Biochemist: One tryptophan, on a loop of this SH3 domain-containing protein from a Rhodobiaceae bacterium, draws the eye. We start from an antibody Fv, numbered sequentially along each chain.

Target: MIRTAIPIRPHTWLIAAMLFAAAALLPSGPAHACACCGTYRVINVESWDVLNVRSGPGVSYQIIETLAPDDGCIVRTGERKGNWVRIMAKGITGWVNRKYLQWVP

Starting design: VH: QVQLVQSGAEVKKPGSSVKVSCKASGGSLSSNGGVISWVRQAPGQGLEWMGGINSILDITNYAQKFQGRVTITADESTSTAYMELSSLRSEDTAVYYCARLDTGGILDVWGQGTTVTVSS VL: DIQMTQSPSSVSTSVGDRVTITCRASQDVSNNLAWYQQKPGKAPKLLIYDADTLQSGVPSRFSGSGSGTDFTLTISTLQPEDFATYYCQQNKSRPYTFGGGTKVDIK

Structure prediction before any mutation:
Amino acid sequence: MIRTAIPIRPHTWLIAAMLFAAAALLPSGPAHACACCGTYRVINVESWDVLNVRSGPGVSYQIIETLAPDDGCIVRTGERKGNWVRIMAKGITGWVNRKYLQWVP
Amino acid sequence: QVQLVQSGAEVKKPGSSVKVSCKASGGSLSSNGGVISWVRQAPGQGLEWMGGINSILDITNYAQKFQGRVTITADESTSTAYMELSSLRSEDTAVYYCARLDTGGILDVWGQGTTVTVSS
Amino acid sequence: DIQMTQSPSSVSTSVGDRVTITCRASQDVSNNLAWYQQKPGKAPKLLIYDADTLQSGVPSRFSGSGSGTDFTLTISTLQPEDFATYYCQQNKSRPYTFGGGTKVDIK
């Protein structure tokens, strides 16, 4: 006796429609600002420069990626040494100086 | 570990041009952050930032003192940056360094320097 | 341009002495200040960035302090390999200007 099949089907379609509508409504631009709410963005980097992402907390560590002066959706992973914080961005994990990060509520 | 290796010493006449190369080893220009700056040092004098290139964004920047005489370029396929200084004068006699620019203007890796002598 | 005034221009000193070098910016540069060491015939070497942060591999006898316009490099116990010229550099805004240098010579 399958009692859950009938109640789930209407909600499944509504959930799928909402997920599909959310996917179909996924903004191609900044109108979906809440997708990066609760993350960091790059600041204090001049337009000709880049934010270097390092393999460890300091300028002596290997550069493993770069971020543009206007990049966002940067997540801190919680590790810190001095002014250097570990982040995740562009599918990689690395270290930057926190003076180049701004919280985006 | 990245190293910057520069072209050899040059002797030039006033009014001519010089083009100094700076090759990154241990990676490409872009994999080393992509930003190379040029700094010169006249004999017995201090250090003077001339400008730089972001090879990832293809953007150059020049100190105003050198605007119009300096051209900085990069060739990603050879991992080499270039600085060309035109209309040379005797006061352009200096050691010319390339250096990797870390975010915000910190020069963390330096080439060995290229001596340019301008004499008639 | 932000002018960087470095003093003294030279100091004669002995191994084991404490050496203090100062650097003044013509405008507020916050902590955007680096120190470089240069030995004759060699490229400059980064010692300190962000005013007080030692580059990896730099001995702990080197320290930096200051913020805004006034900055200090200190060598607590000078070693024979520390005889060199030292430069400060602001990296707040282009052109990234250097101080005039301080030559640390053996007495």

How do they meet?

Structural biologist: The structures and binding outcomes here are all computational predictions, not experimental measurements. That tryptophan is target W48, surrounded by residues including heavy-chain V35, W49, I59 and L101. CDR-H3 runs along target D49 to R54, while the light chain reaches target E46, V59 and K99.

Biochemist: What happens with heavy-chain N32D and I56A?

Structural biologist: The candidate ranks worse. The original CDR-H1 asparagine only grazes target I63, and the CDR-H2 isoleucine grazes target T66. With no reliable pose afterward, such faint contacts explain little.

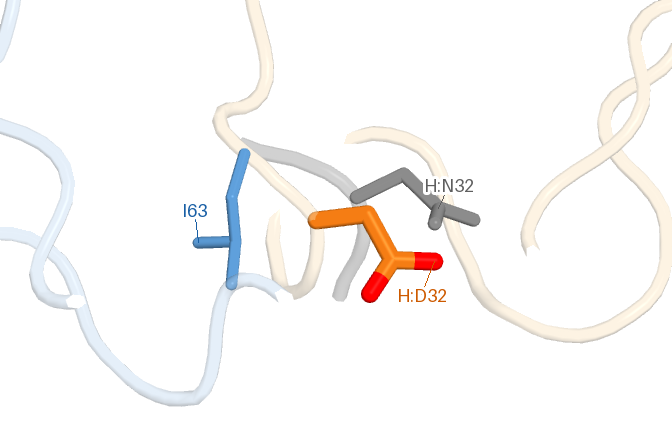
Heavy-chain N32D near target I63, with the old side chain gray, the new one orange and the target blue. These views use one predicted model apiece and draw its polar contacts as dashes; the description keeps to bonds found in a majority of the models.

Biochemist: And heavy-chain L101V with G104M, in CDR-H3?

Structural biologist: That is far less likely to bind, by the model. The leucine rests against target W48, and the glycine backbone hydrogen-bonds to target D49. The candidate has no dependable pose. Valine may fall short, or methionine may crowd the loop.

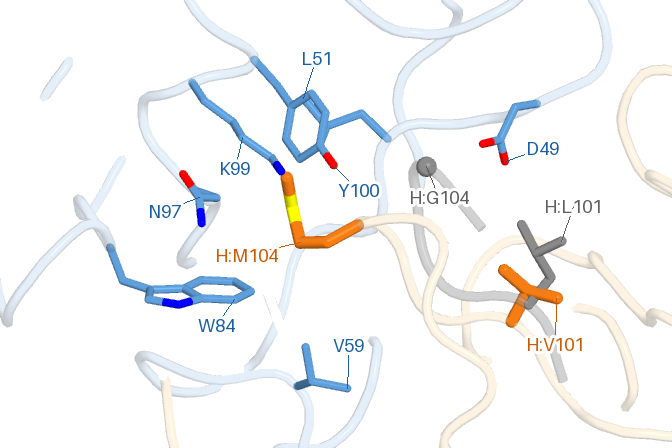
Heavy-chain G104M and L101V overlaid on the earlier pose, with target residues including D49, L51 and Y100.

Biochemist: How about heavy-chain G34A with light-chain N32D?

Structural biologist: They are predicted to improve binding. In CDR-L1, a hydrogen bond to target K99 becomes a salt bridge, as suits an acid facing a lysine. The CDR-H1 alanine brushes target V50, though light-chain Y96 stops packing against target W48. Either mutation could be responsible, and both carry forward.

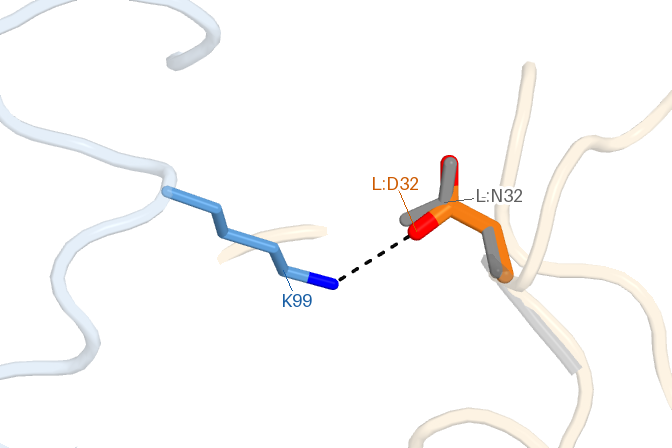
Light-chain N32D beside target K99.

Biochemist: What do heavy-chain S37R and N54D do?

Structural biologist: They rank far worse than the best design so far, with no trustworthy pose. The serine has no steady target contact, but the CDR-H2 asparagine hydrogen-bonds to the backbone of target W48. Aspartate lacks its amide donor, and arginine may be too bulky.

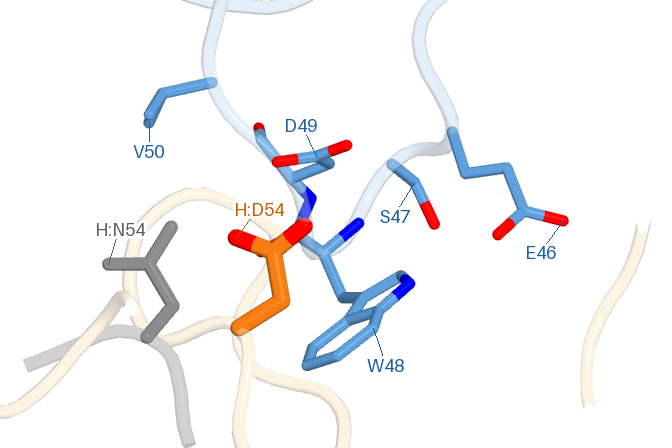
Heavy-chain N54D overlaid on the earlier pose, beside target E46 through V50.

Biochemist: And heavy-chain L107F with light-chain S30N?

Structural biologist: This candidate is more likely to bind, by the model, and both mutations stay. Neither position, in CDR-H3 and CDR-L1 respectively, steadily touches the target before or after, so the contacts offer no explanation.

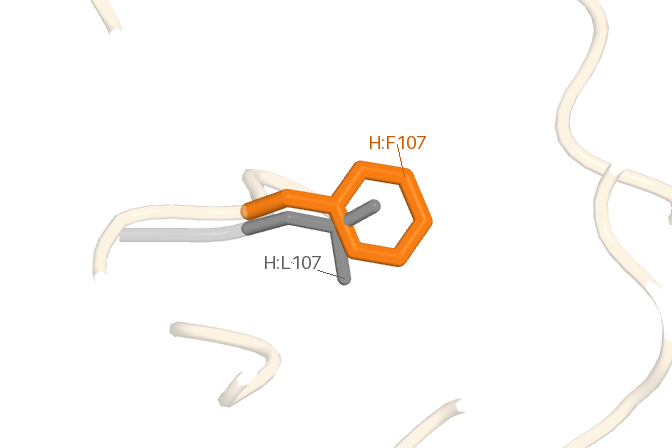
Heavy-chain L107F, with no target residue close enough to draw.

Biochemist: What about heavy-chain V35I and S55T?

Structural biologist: The pair ranks better and is kept. The CDR-H1 isoleucine lies against target W48 as valine does, and its extra carbon may fit the ring more snugly. The CDR-H2 threonine, like serine, makes no steady contact. Heavy-chain A34 now packs against target V50, while light-chain Q55 loses target V59.

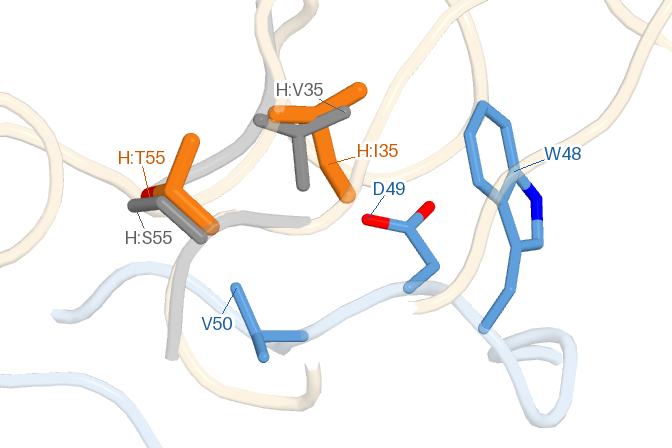
Heavy-chain V35I and S55T near target W48, D49 and V50.

Biochemist: How do heavy-chain N61M and light-chain D50S fare?

Structural biologist: They are predicted to impair binding greatly. Methionine preserves the CDR-H2 contact with target W48. In CDR-L2, however, serine gives up a salt bridge to target K99 and a hydrogen bond to target N97, and light-chain Y49 loses its hydrogen bond to target W84. Those polar losses seem the likelier cause.

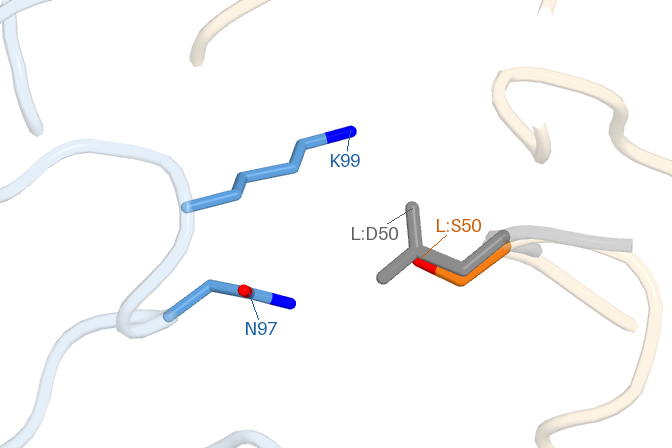
Light-chain D50S with target N97 and K99.

Biochemist: And heavy-chain A34G with light-chain N31D?

Structural biologist: That ranks worse. Glycine removes the methyl resting on target V50, and the CDR-L1 aspartate loses the asparagine's faint touch on target K99. Heavy-chain I35 and T103 gain packing on target D49 and V50 respectively, apparently without compensating.

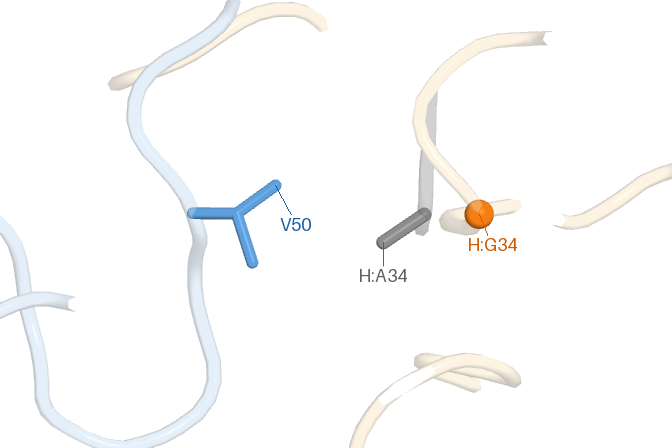
Heavy-chain A34G beside target V50.

Biochemist: What of heavy-chain G52M and N54L, in CDR-H2?

Structural biologist: The candidate is much less likely to bind, by the model, and its pose is uncertain. The glycine just skirts target W48, perhaps leaving no room for a side chain. Leucine cannot make the asparagine's hydrogen bond to that tryptophan's backbone.

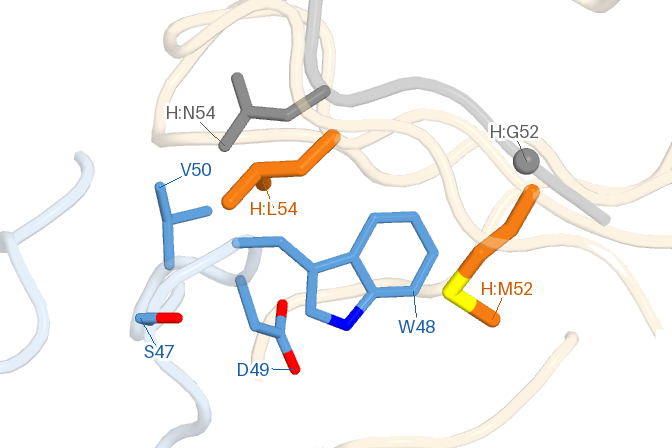
Heavy-chain N54L and G52M overlaid on the earlier pose, near target S47 through V50.

Biochemist: And heavy-chain R100E with D102W, in CDR-H3?

Structural biologist: They rank far worse. Glutamate removes a positive charge near target R54, but also the packing against target I63. Tryptophan leans on target R54, replacing the aspartate's salt bridge there and its contacts with target N52 and V59. Heavy-chain D108 also loses target R54 and V59, suggesting a wider disturbance of the loop.

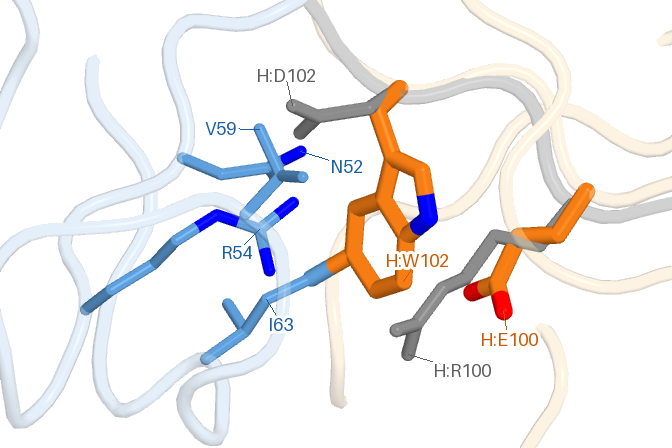
Heavy-chain D102W and R100E with target N52, R54, V59 and I63.

Biochemist: How about heavy-chain N32L and A34Y?

Structural biologist: These are predicted to impair binding severely. Leucine grazes target I63 just as asparagine does. Tyrosine loses the alanine's packing on target V50, perhaps because the ring cannot fit, and heavy-chain R100 comes away from target I63.

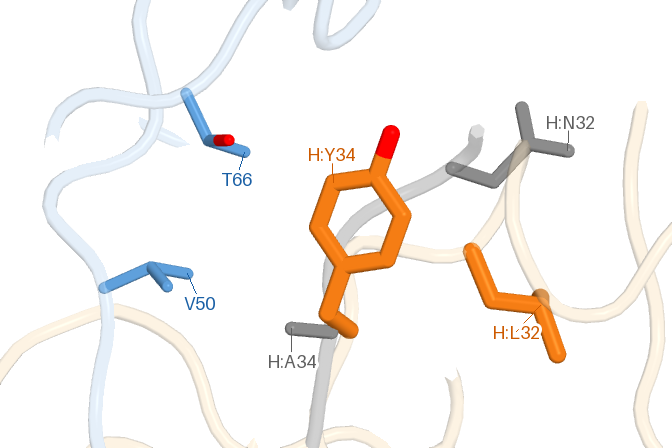
Heavy-chain A34Y and N32L near target V50 and T66.

Biochemist: And heavy-chain N32V with A34S?

Structural biologist: That pair ranks worse. Valine also just brushes target I63, while serine trades firm packing on target V50 for glancing contacts with target V50, N52 and T66. A plain methyl seems to suit that nonpolar neighbor best, though heavy-chain position 34 never changes alone.

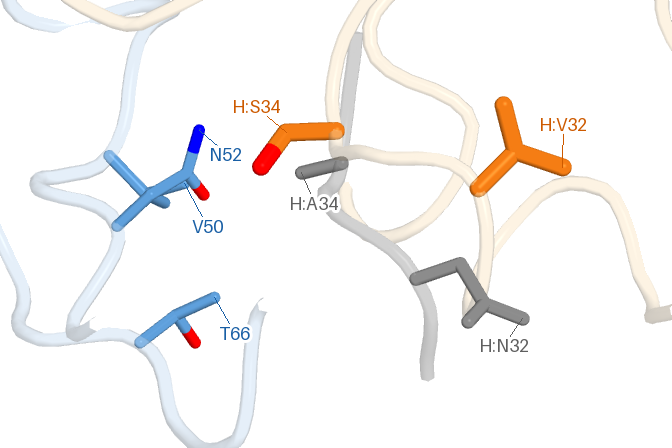
Heavy-chain A34S and N32V with target V50, N52 and T66.

Biochemist: What do heavy-chain I35V and T103S give?

Structural biologist: A candidate far less likely to bind, by the model. Valine still meets target W48 and adds target D49. In CDR-H3, serine keeps threonine's hydrogen bonds to the backbone of target V50 and N52, along with its contacts to target L51 and Y100. Each mutation removes one carbon, possibly loosening the fit, but the contacts don't account for so large a drop.

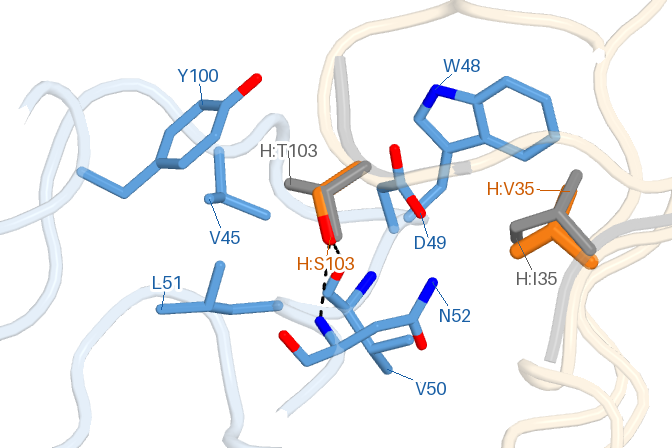
Heavy-chain T103S and I35V with target residues including W48, L51, N52 and Y100.

Biochemist: And heavy-chain L57R with D102A?

Structural biologist: They are predicted to improve binding, and both carry forward. The CDR-H2 arginine hydrogen-bonds to the backbone of target S47, which leucine only grazes. Alanine gives up the salt bridge to target R54 and barely reaches target N52 and V59. However, heavy-chain T103 gains hydrogen bonds to target N52, and light-chain Q55 regains target V59. The smaller residue may let CDR-H3 settle, or the arginine may outweigh the loss.

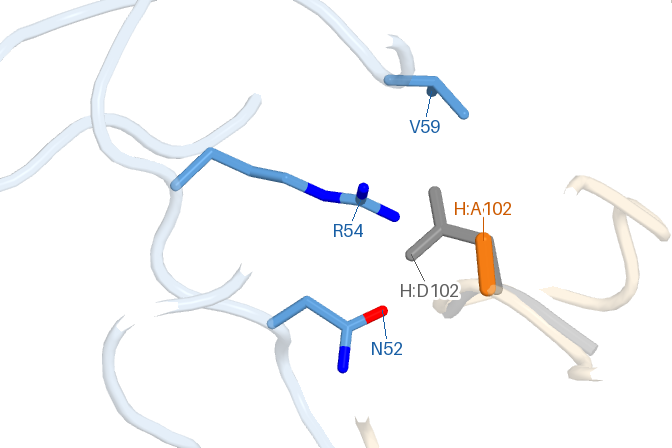
Heavy-chain D102A with target N52, R54 and V59.

Biochemist: What about heavy-chain A102V and light-chain S56Y?

Structural biologist: They rank worse than the best design so far. The CDR-L2 tyrosine packs against target S60, which serine only brushes, and valine adds a faint touch on target I63. But heavy-chain R100 loses target I63, heavy-chain D108 its salt bridge to target R54, and light-chain Y49 its hydrogen bond to target W84. Added bulk may displace these neighbors.

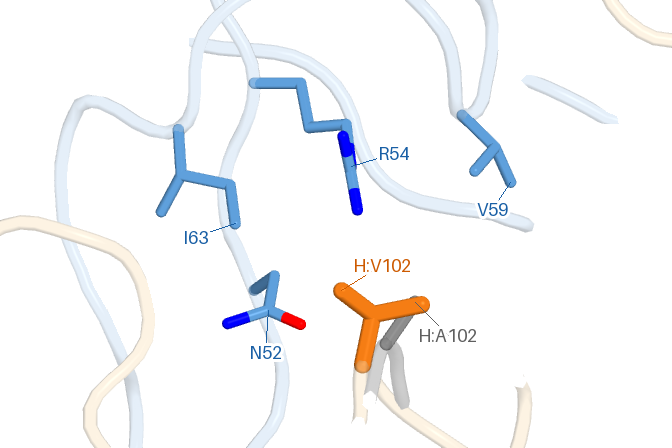
Heavy-chain A102V with target N52, R54, V59 and I63.

Biochemist: And heavy-chain G52W with G104L?

Structural biologist: The candidate ranks far worse, with no reliable pose. These glycines sit beside target W48 and D49 respectively. As with methionine at either position, crowding is plausible, though neither mutation is isolated.

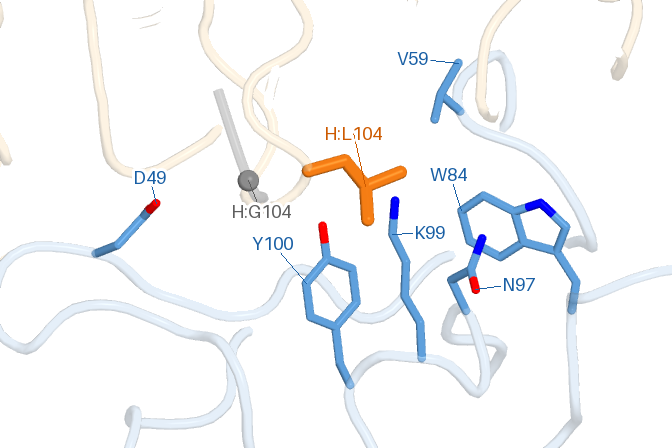
Heavy-chain G104L overlaid on the earlier pose, with target residues including D49, W84 and Y100.

Biochemist: Where does that leave the design?

Structural biologist: The overall best carries heavy-chain G34A, V35I, S55T, L57R, D102A and L107F, with light-chain S30N and N32D. It ranks far better than the start, and its interface is confidently predicted.

Final design: VH: QVQLVQSGAEVKKPGSSVKVSCKASGGSLSSNGAIISWVRQAPGQGLEWMGGINTIRDITNYAQKFQGRVTITADESTSTAYMELSSLRSEDTAVYYCARLATGGIFDVWGQGTTVTVSS VL: DIQMTQSPSSVSTSVGDRVTITCRASQDVNNDLAWYQQKPGKAPKLLIYDADTLQSGVPSRFSGSGSGTDFTLTISTLQPEDFATYYCQQNKSRPYTFGGGTKVDIK

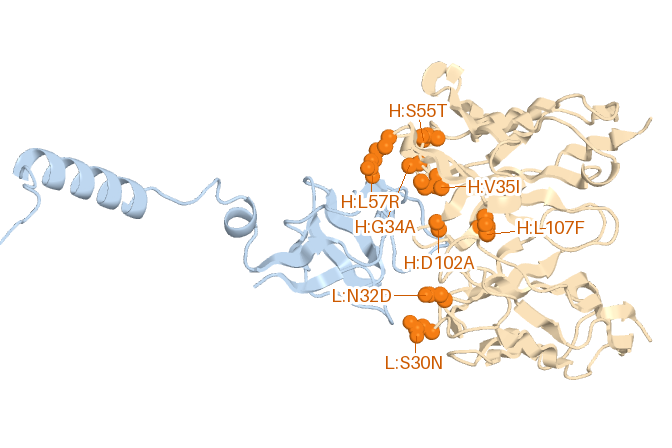
The final complex, target pale blue and binder pale orange, with side chains that differ from the start as orange spheres.

Biochemist: So what does this target want?

Structural biologist: The predictions favor a largely hydrophobic pocket for target W48, including heavy-chain I35, W49, I59 and L101, with a small nonpolar heavy-chain A34 against target V50. They favor backbone-mediated hydrogen bonds along target S47 through N52, from heavy-chain R57, N54, G104 and T103, that threonine also packing against target L51 and Y100.

Complementary charges surround this core: light-chain D32 and D50 for target K99, light-chain R94 for target E46, and heavy-chain D108 for target R54. The aromatic light-chain Y49 covers target V59 and W84, while heavy-chain position 102 can be small and uncharged.

With every mutation paired, individual blame is uncertain. Still, the predictions argue against enlarging heavy-chain G52 or G104, putting rings at heavy-chain 34 or 102, replacing heavy-chain N54 or light-chain D50, or trimming heavy-chain I35 and T103 together.